Side-chain swaps in an antibody Fv against HigA

The target is the putative killer suppression protein HigA from Porphyromonas, possibly just one domain of it.

Target sequence: MIIEFDNSTIRKTCSSVANAVKAHGKIRADKLFLRLAQIKAANTEDEFKYLPGRFHQLKGSRIGQWSCSLDGNWRLIFRVELRDDGSYAVIIEVIDYH

Starting Fv, with each chain numbered sequentially: VH: QVQLQESGPGLVAPSQSLSITCTVSGFSLTKFAINWVRQPPGKGLEWLGMITQGGSTYYNSALKSRLSISKDNSKSQVFLKMNSLHTDDTARYYCARSDNNVIDYWGQGTTLTVSS VL: DIVLTQSPASLSASVGETVTITCRASGNIDKDLAWYQQKQGKSPQLLVYYAVRLLDGVPSRFSGSGSGTQYSLKINSLQPEDFGSYYCQHYDSFPYTFGGGTKLEIK

Co-folded model of the target and the binder:
């Protein structure tokens, strides 16, 4: 899938290792880039359930969004969009999910 | 009944290529991922790679340049290829199913010996 | 890559004893850990997943525990069929890696 970013905050965080470490520390930042690589390599939404990171679809106010684990309770939130030129994963945020 | 069965050449010379076929039954390759794992004689287990239900492939980085995993859903077969074999590649090779990232069923394995 | 260190590498015990095998991860794997039993000449068989969940059909004398980087498999009241090798494996990120194994032998 092609990676896009929903907003300037998440785009800046993911733009470099240095920015991700500054925002989240090294352990969470390393996991973030591992998850982004997994999402980029996937061909279809249905594949996410078979990848490490406890990928699952969200419900309620976040219907249509996916969650995958970083460290502890921290999650990467994204959505998938099917467009004429391919599938896009739009990265929304990194949150502490209690 | 879930079953996986590996079939391979048994004995191969160094620098040659390996091709192993995993034939599955009791489940669909369109719904599960298949992992390849090897075990050298008297040693532990090493994960080689995975093919997802959708056909995406992931490899152990130490072996990535020599490995290829593919499948044929209609034949219920998964294929492992490894190029440029060394004597260190001597091992029992397993295919194994995973569900929600957990490997739950293993084949019997097939032994590969790489010898001059 | 996450390195899993199992302890002990080998263990002798009698039928009826209780044993504990440990698995230490080089980084947090968030309970994404499985335990396998491998009898000599056989393929591995899943015992425990998500660090603590027993696969259906596995005897209740097996139990898993742990979180973060520290995990254990406990076998209460050993039976003759429990002897063999035990491996931990993580699936928190690629690559998946296995511990070095613990050989459990009859005393």
């Amino acid at each position: 899938m092609i990676i896009e970013f929903d907003n300037s905050t998440i785009r800046k965080t993911c733009s470099s290792v240095a920015n991700a470490v500054k925002a989240h520390g090294k352990i969470r930042a390393d996991k973030l880039f591992l998850r982004l690589a997994q999402i980029k390599a996937a061909n279809t939404e249905d594949e996410f359930k078979y990848l490490p990171g406890r990928f699952h679809q969200l419900k309620g106010s976040r219907i249509g969004q996916w969650s995958c684990s970083l460290d502890g309770n921290w999650r990467l939130i994204f959505r998938v969009e099917l467009r004429d030129d391919g599938s896009y994963a739009v990265i929304i945020e990194v949150i502490d999910y209690h | 009944q879930v079953q996986l069965q590996e079939s391979g050449p048994g004995l191969v010379a160094p620098s040659q290529s390996l091709s192993i076929t995993c034939t599955v039954s009791g489940f669909s390759l369109t719904k599960f991922a298949i992992n390849w794992v090897r075990q050298p004689p008297g040693k532990g287990l090493e994960w080689l790679g995975m093919i997802t239900q959708g056909g995406s492939t992931y490899y152990n980085s130490a072996l990535k340049s020599r490995l290829s995993i593919s499948k044929d859903n209609s034949k219920s077969q998964v294929f492992l290829k490894m190029n440029s074999l060394h004597t260190d590649d001597t091992a029992r090779y397993y295919c194994a199913r995973s569900d929600n990232n957990v490997i739950d069923y293993w084949g019997q394995g097939t032994t590969l010996t790489v010898s001059s | 890559d996450i390195v899993l260190t199992q302890s002990p590498a080998s263990l002798s015990a009698s039928v009826g004893e209780t044993v504990t095998i440990t698995c230490r991860a080089s980084g947090n794997i968030d309970k994404d850990l499985a335990w396998y039993q491998q009898k000599q000449g056989k393929s591995p068989q899943l015992l425990v997943y998500y660090a603590v969940r027993l696969l259906d059909g596995v005897p209740s004398r097996f139990s898993g525990s742990g979180s973060g980087t520290q995990y254990s498999l406990k076998i209460n009241s050993l039976q003759p069929e429990d002897f063999g090798s035990y491996y931990c494996q993580h699936y928190d990120s690629f690559p998946y890696t296995f511990g070095g194994g613990t050989k459990l032998e009859i005393k």

All the structures and binding effects here are computed, not measured.

The first mutant swaps D to Y at light position 32, where the aspartate forms a salt bridge with target R54. The Fv's predicted grip loosens, so the starting design stays as the reference. The mutant cannot be placed reliably on the target, but losing the negative charge beside the arginine is a likely cause.

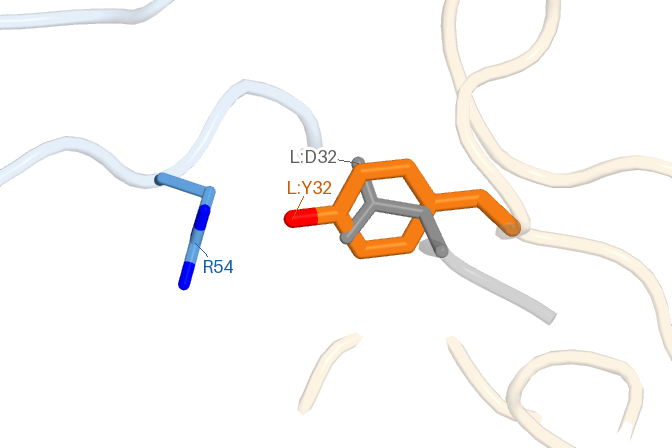
D to Y at light 32 beside target R54, with the old side chain gray, the new one orange and the target blue. Dashes in these pictures mark polar contacts in a single prediction; some don't hold up in repeat predictions, and the text doesn't count them.

Next is T to N at heavy position 52, where the threonine rests against target E47. With this swap, the Fv is predicted to bind far less strongly. The modelled pose is too uncertain to explain why, though asparagine may fit poorly where a compact, branched side chain sat.

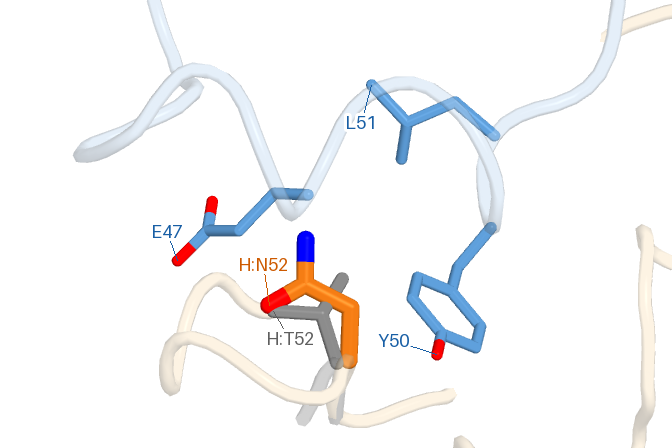
T to N at heavy 52, laid onto the earlier design's pose, with target E47, Y50 and L51.

Light S93 only grazes target L34, R35 and P52. What S to L at position 93 does, basically, is reduce predicted binding. The leucine settles against target L34, and heavy T52 and Q53 gain contacts, while heavy Y58 loses target A41. That mixed picture does not explain the drop.

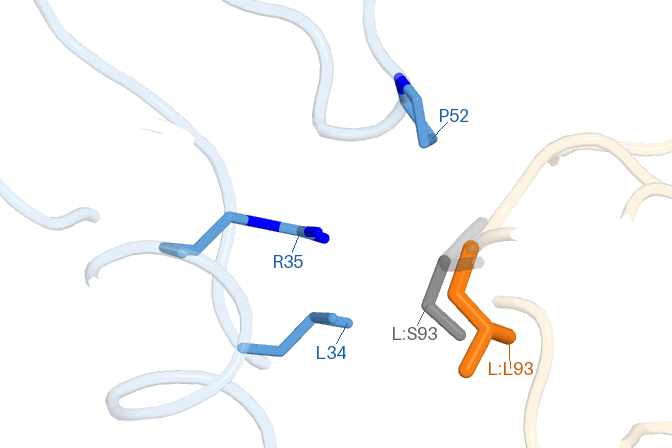
S to L at light 93, with target L34, R35 and P52.

Back at the salt bridge to target R54, take D to G at light position 32. If this swap were made, binding would be expected to suffer. Again no reliable pose emerges. Since both a large ring and no side chain at all do worse, the missing charge is a likelier explanation than size.

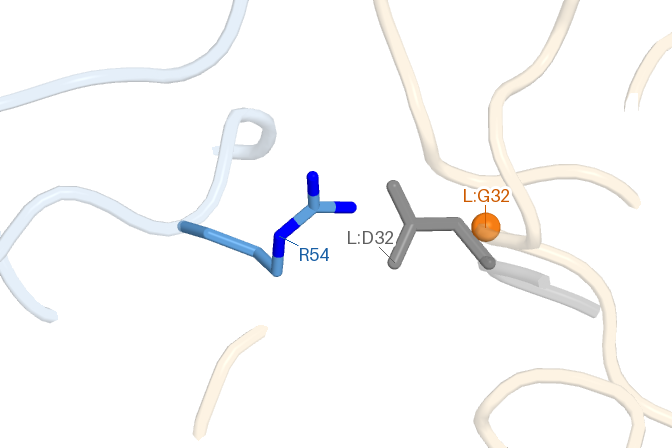
D to G at light 32, with target R54.

Here we look at N to K at heavy position 100, where the asparagine just brushes target K49. Predicted binding is enhanced, and this mutant becomes the reference. The lysine only skims target K49 and Y50. Heavy T52 gains a hydrogen bond to target E47, while heavy N101 loses one to the target Y50 backbone. With so little direct contact, the benefit may be indirect.

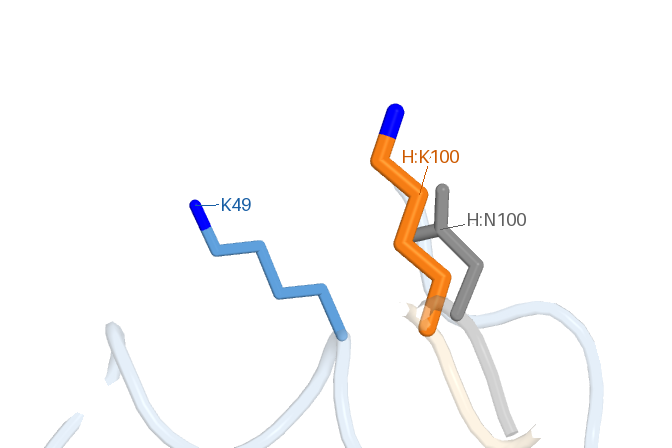
N to K at heavy 100, with target K49.

Light D92 makes a salt bridge with target K31 and, through its backbone, a hydrogen bond to target R35. With D to S at position 92, predicted binding worsens. The serine has only glancing contact with target R35, P52 and G53, and a neutral hydroxyl probably cannot replace a carboxylate in this basic patch.

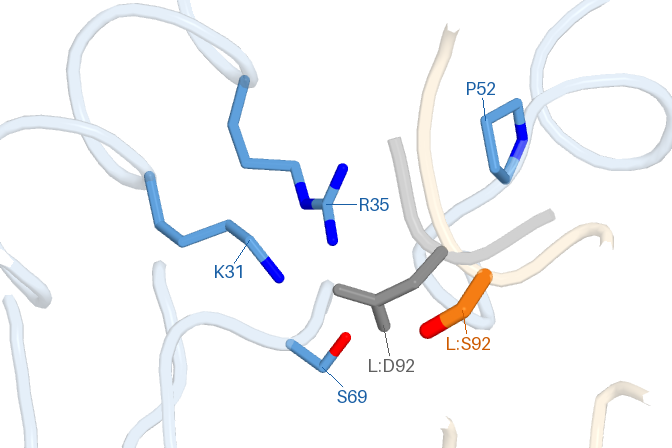
D to S at light 92, with target K31, R35, P52 and S69.

The Fv is now altered by Q to P at heavy position 53. The glutamine hydrogen-bonds to the target D46 backbone and lies against target E47 and Y50. The predicted grip tightens, so the reference now carries heavy K100 and P53.

The proline keeps only the target Y50 contact. Heavy N101 regains its bond to the backbone of that tyrosine, and the light N28 backbone bonds to target K31, while heavy A33, T52 and Y58 each lose a contact. A small, rigid ring may suit the tyrosine and steady the loop enough to outweigh those losses.

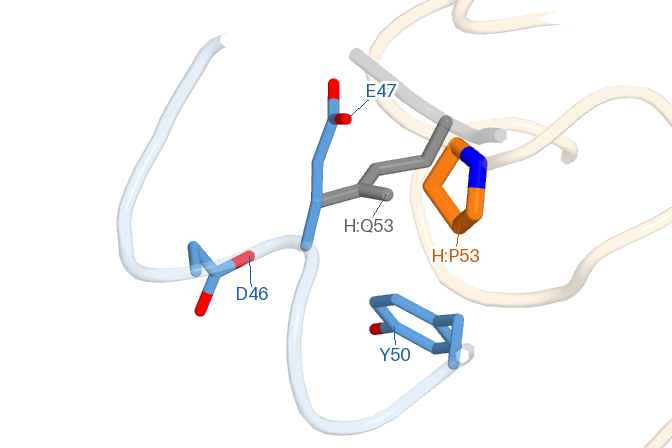
Q to P at heavy 53, with target D46, E47 and Y50.

In this reference, light D92 forms salt bridges with both target K31 and R35 and keeps its backbone bond to R35. Given D to Y at position 92, the Fv is expected to bind much less strongly. The tyrosine leans on target K31, but both bridges and the backbone bond are gone. Light N28 also loses target K31, and light Y96 loses target P52. As with serine, lost charge is the likely problem, and bulk may compound it.

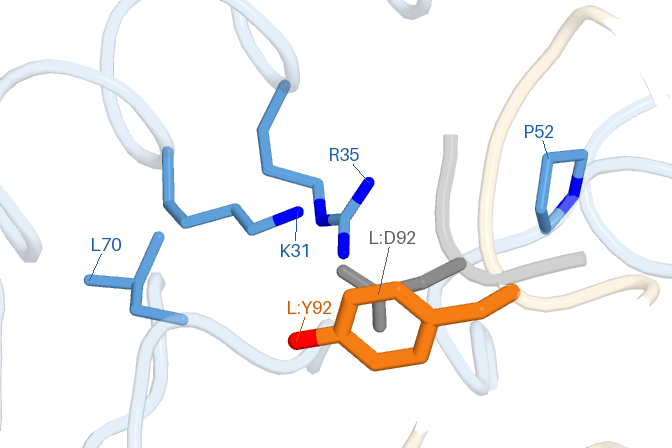
D to Y at light 92, with target K31, R35, P52 and L70.

Heavy N101 hydrogen-bonds to the backbone of target Y50 and L51. What N to D at position 101 does is leave predicted binding about where it was, so the reference keeps its asparagine. The aspartate sits loosely along target L51 through R54 without either bond, which suggests those bonds contribute little overall.

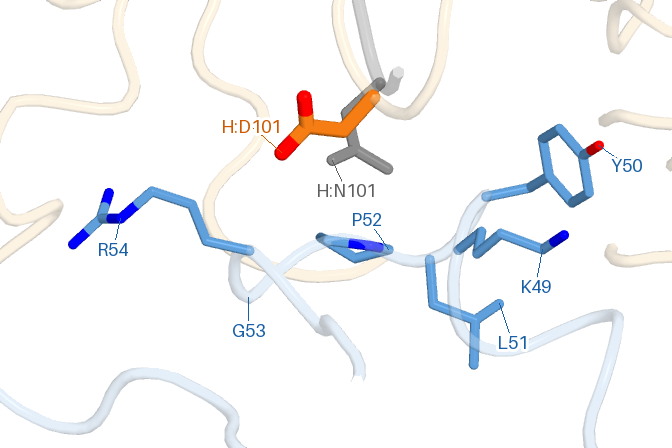
N to D at heavy 101, with target K49 through R54.

Heavy T30 has no lasting contact with the target. If T to Y were made at position 30, predicted binding would be essentially untouched, and the swap is not kept. The tyrosine finds no steady partner either, although heavy T52 picks up contacts with target E47. This position probably lies outside the interface.

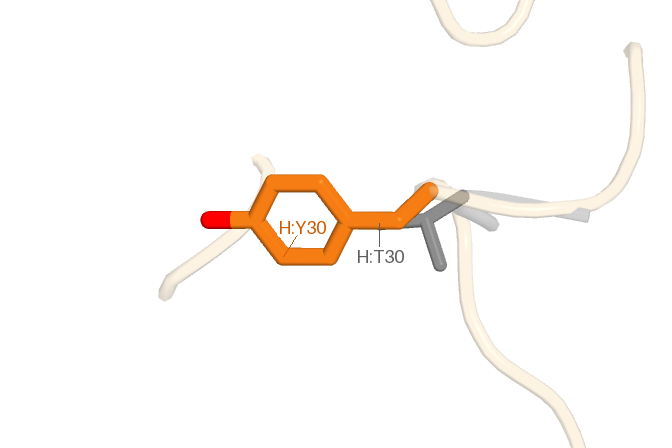
T to Y at heavy 30, with no target residue close enough to draw.

Now consider S to D at heavy position 56, where the serine hydrogen-bonds to target N43 and E47. Predicted binding is largely unaffected, and serine stays. The aspartate bonds to the side chain and backbone of target N43 but sits close to the like charge of target E47. Heavy T52 and G54 gain bonds to that glutamate, light N28 trades target K31 for D71, and light D30 loses its salt bridge to target R54. The gains and losses plausibly cancel.

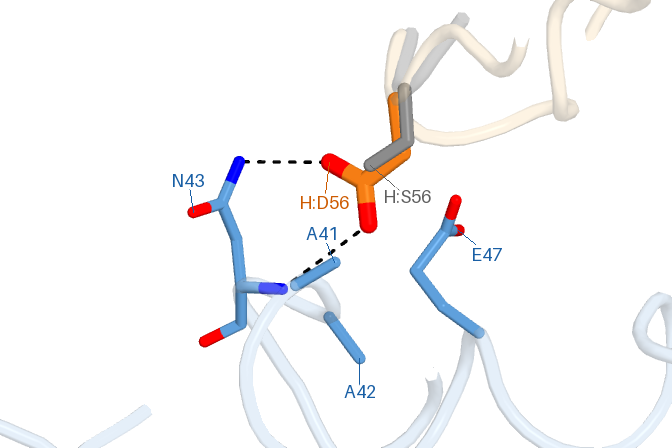
S to D at heavy 56, with target A41, A42, N43 and E47.

Returning to the asparagine that bonds to the target Y50 and L51 backbone, we have N to M at heavy position 101. Predicted binding roughly holds, and the reference is unchanged. The methionine lies against target L51 and P52. Heavy T52 and Y58 gain contacts, while light D30 and D92 lose their salt bridges to target R54 and R35, respectively. With amide, acid and nonpolar side chains faring alike, this position seems tolerant.

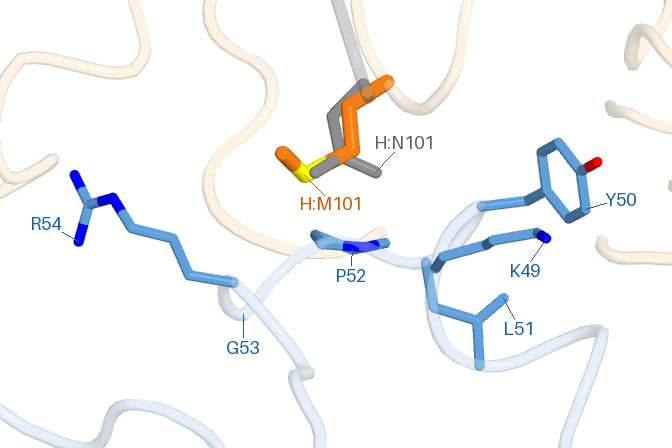
N to M at heavy 101, with target K49 through R54.

The next mutant has Y to V at heavy position 58, where the tyrosine rests on target L51. The predicted grip weakens. Valine makes no steady contact, probably because it is too short to reach the leucine. Light Y96 also loses target P52, and light D30 loses its backbone bond to target R54.

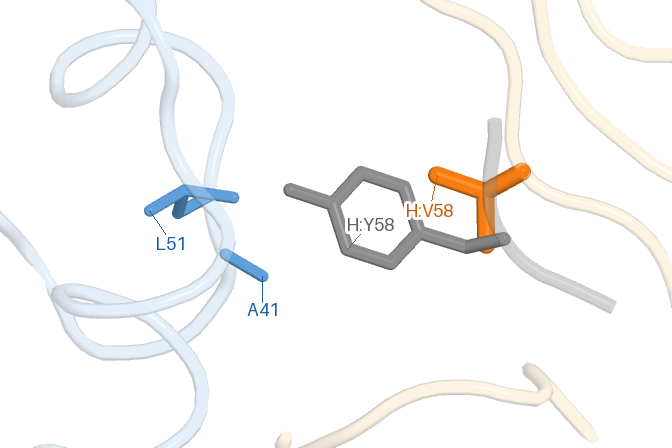
Y to V at heavy 58, with target A41 and L51.

Heavy P53 sits against target Y50. With P to F at position 53, the Fv is predicted to bind far less strongly. The phenylalanine touches target D46, E47 and Y50, and heavy T52 and Y58 gain contacts, while light N28 loses its bond to target K31. The extra contact does not pay, perhaps because the loop loses its rigidity and a large nonpolar ring crowds two acidic residues.

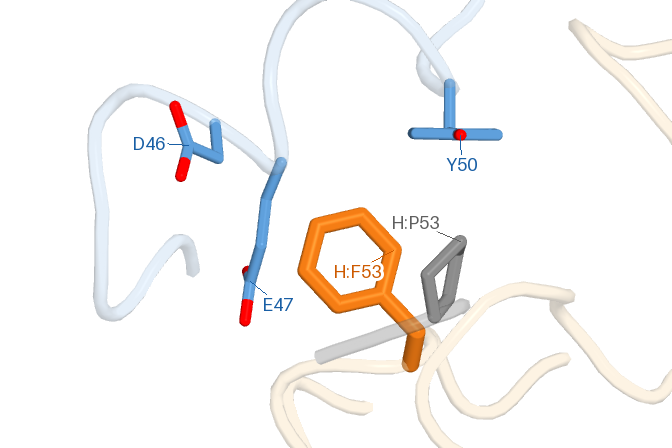
P to F at heavy 53, with target D46, E47 and Y50.

Heavy A33 touched target Y50 at the start but has no steady contact in the reference. What A to P at position 33 does is boost predicted binding, making this mutant the new reference. The proline reaches target Y50, and restoring that nonpolar contact is the likely reason for the gain.

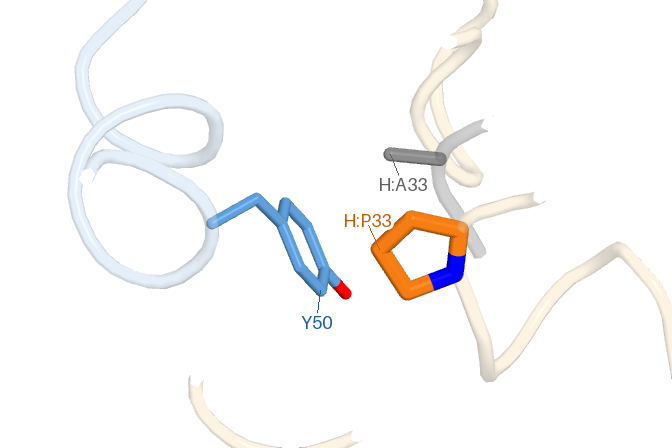
A to P at heavy 33, with target Y50.

Light F94 lies against target P52. If F to Q were made at position 94, binding would be expected to decline. The glutamine still touches that proline, but a flexible polar side chain is probably a poorer partner for it than a flat aromatic ring.

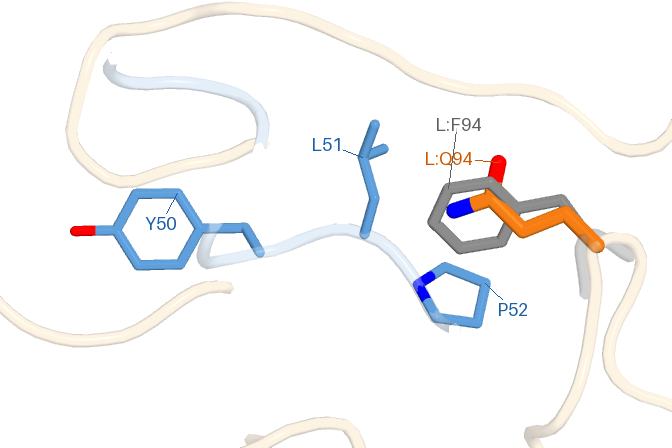
F to Q at light 94, with target Y50, L51 and P52.

The best design overall carries three heavy-chain swaps: N to K at position 100, Q to P at position 53 and A to P at position 33. It is predicted to bind far better than the starting Fv, and its interface is modelled with confidence.

Final Fv: VH: QVQLQESGPGLVAPSQSLSITCTVSGFSLTKFPINWVRQPPGKGLEWLGMITPGGSTYYNSALKSRLSISKDNSKSQVFLKMNSLHTDDTARYYCARSDKNVIDYWGQGTTLTVSS VL: DIVLTQSPASLSASVGETVTITCRASGNIDKDLAWYQQKQGKSPQLLVYYAVRLLDGVPSRFSGSGSGTQYSLKINSLQPEDFGSYYCQHYDSFPYTFGGGTKLEIK

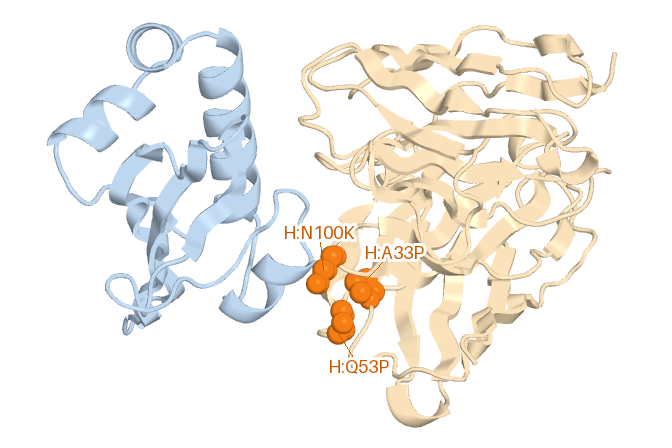
The whole final complex, with the target pale blue, the Fv pale orange and the side chains that differ from the start as orange spheres.

For this target, the predictions favor acidic side chains against its basic residues: aspartate at light 92 for K31 and R35, and at light 32 for R54. Light D30 also pairs with R54, though it is never swapped. Along the target's Y50, L51 and P52 stretch, they favor nonpolar rings, with prolines at heavy 33 and 53 against Y50, tyrosine at heavy 58 against L51, and phenylalanine at light 94 against P52, alongside the untested light Y96. They also prefer threonine at heavy 52, serine at light 93 and, for unclear reasons, lysine at heavy 100. Heavy 30, 56 and 101 accept the swaps tried without gaining from them.

The predictions argue against neutralizing light 32 or 92, shrinking heavy 58 or making light 94 polar. They also disfavor asparagine at heavy 52, and show that added bulk at heavy 53 or light 93 can do harm even when it makes new contacts.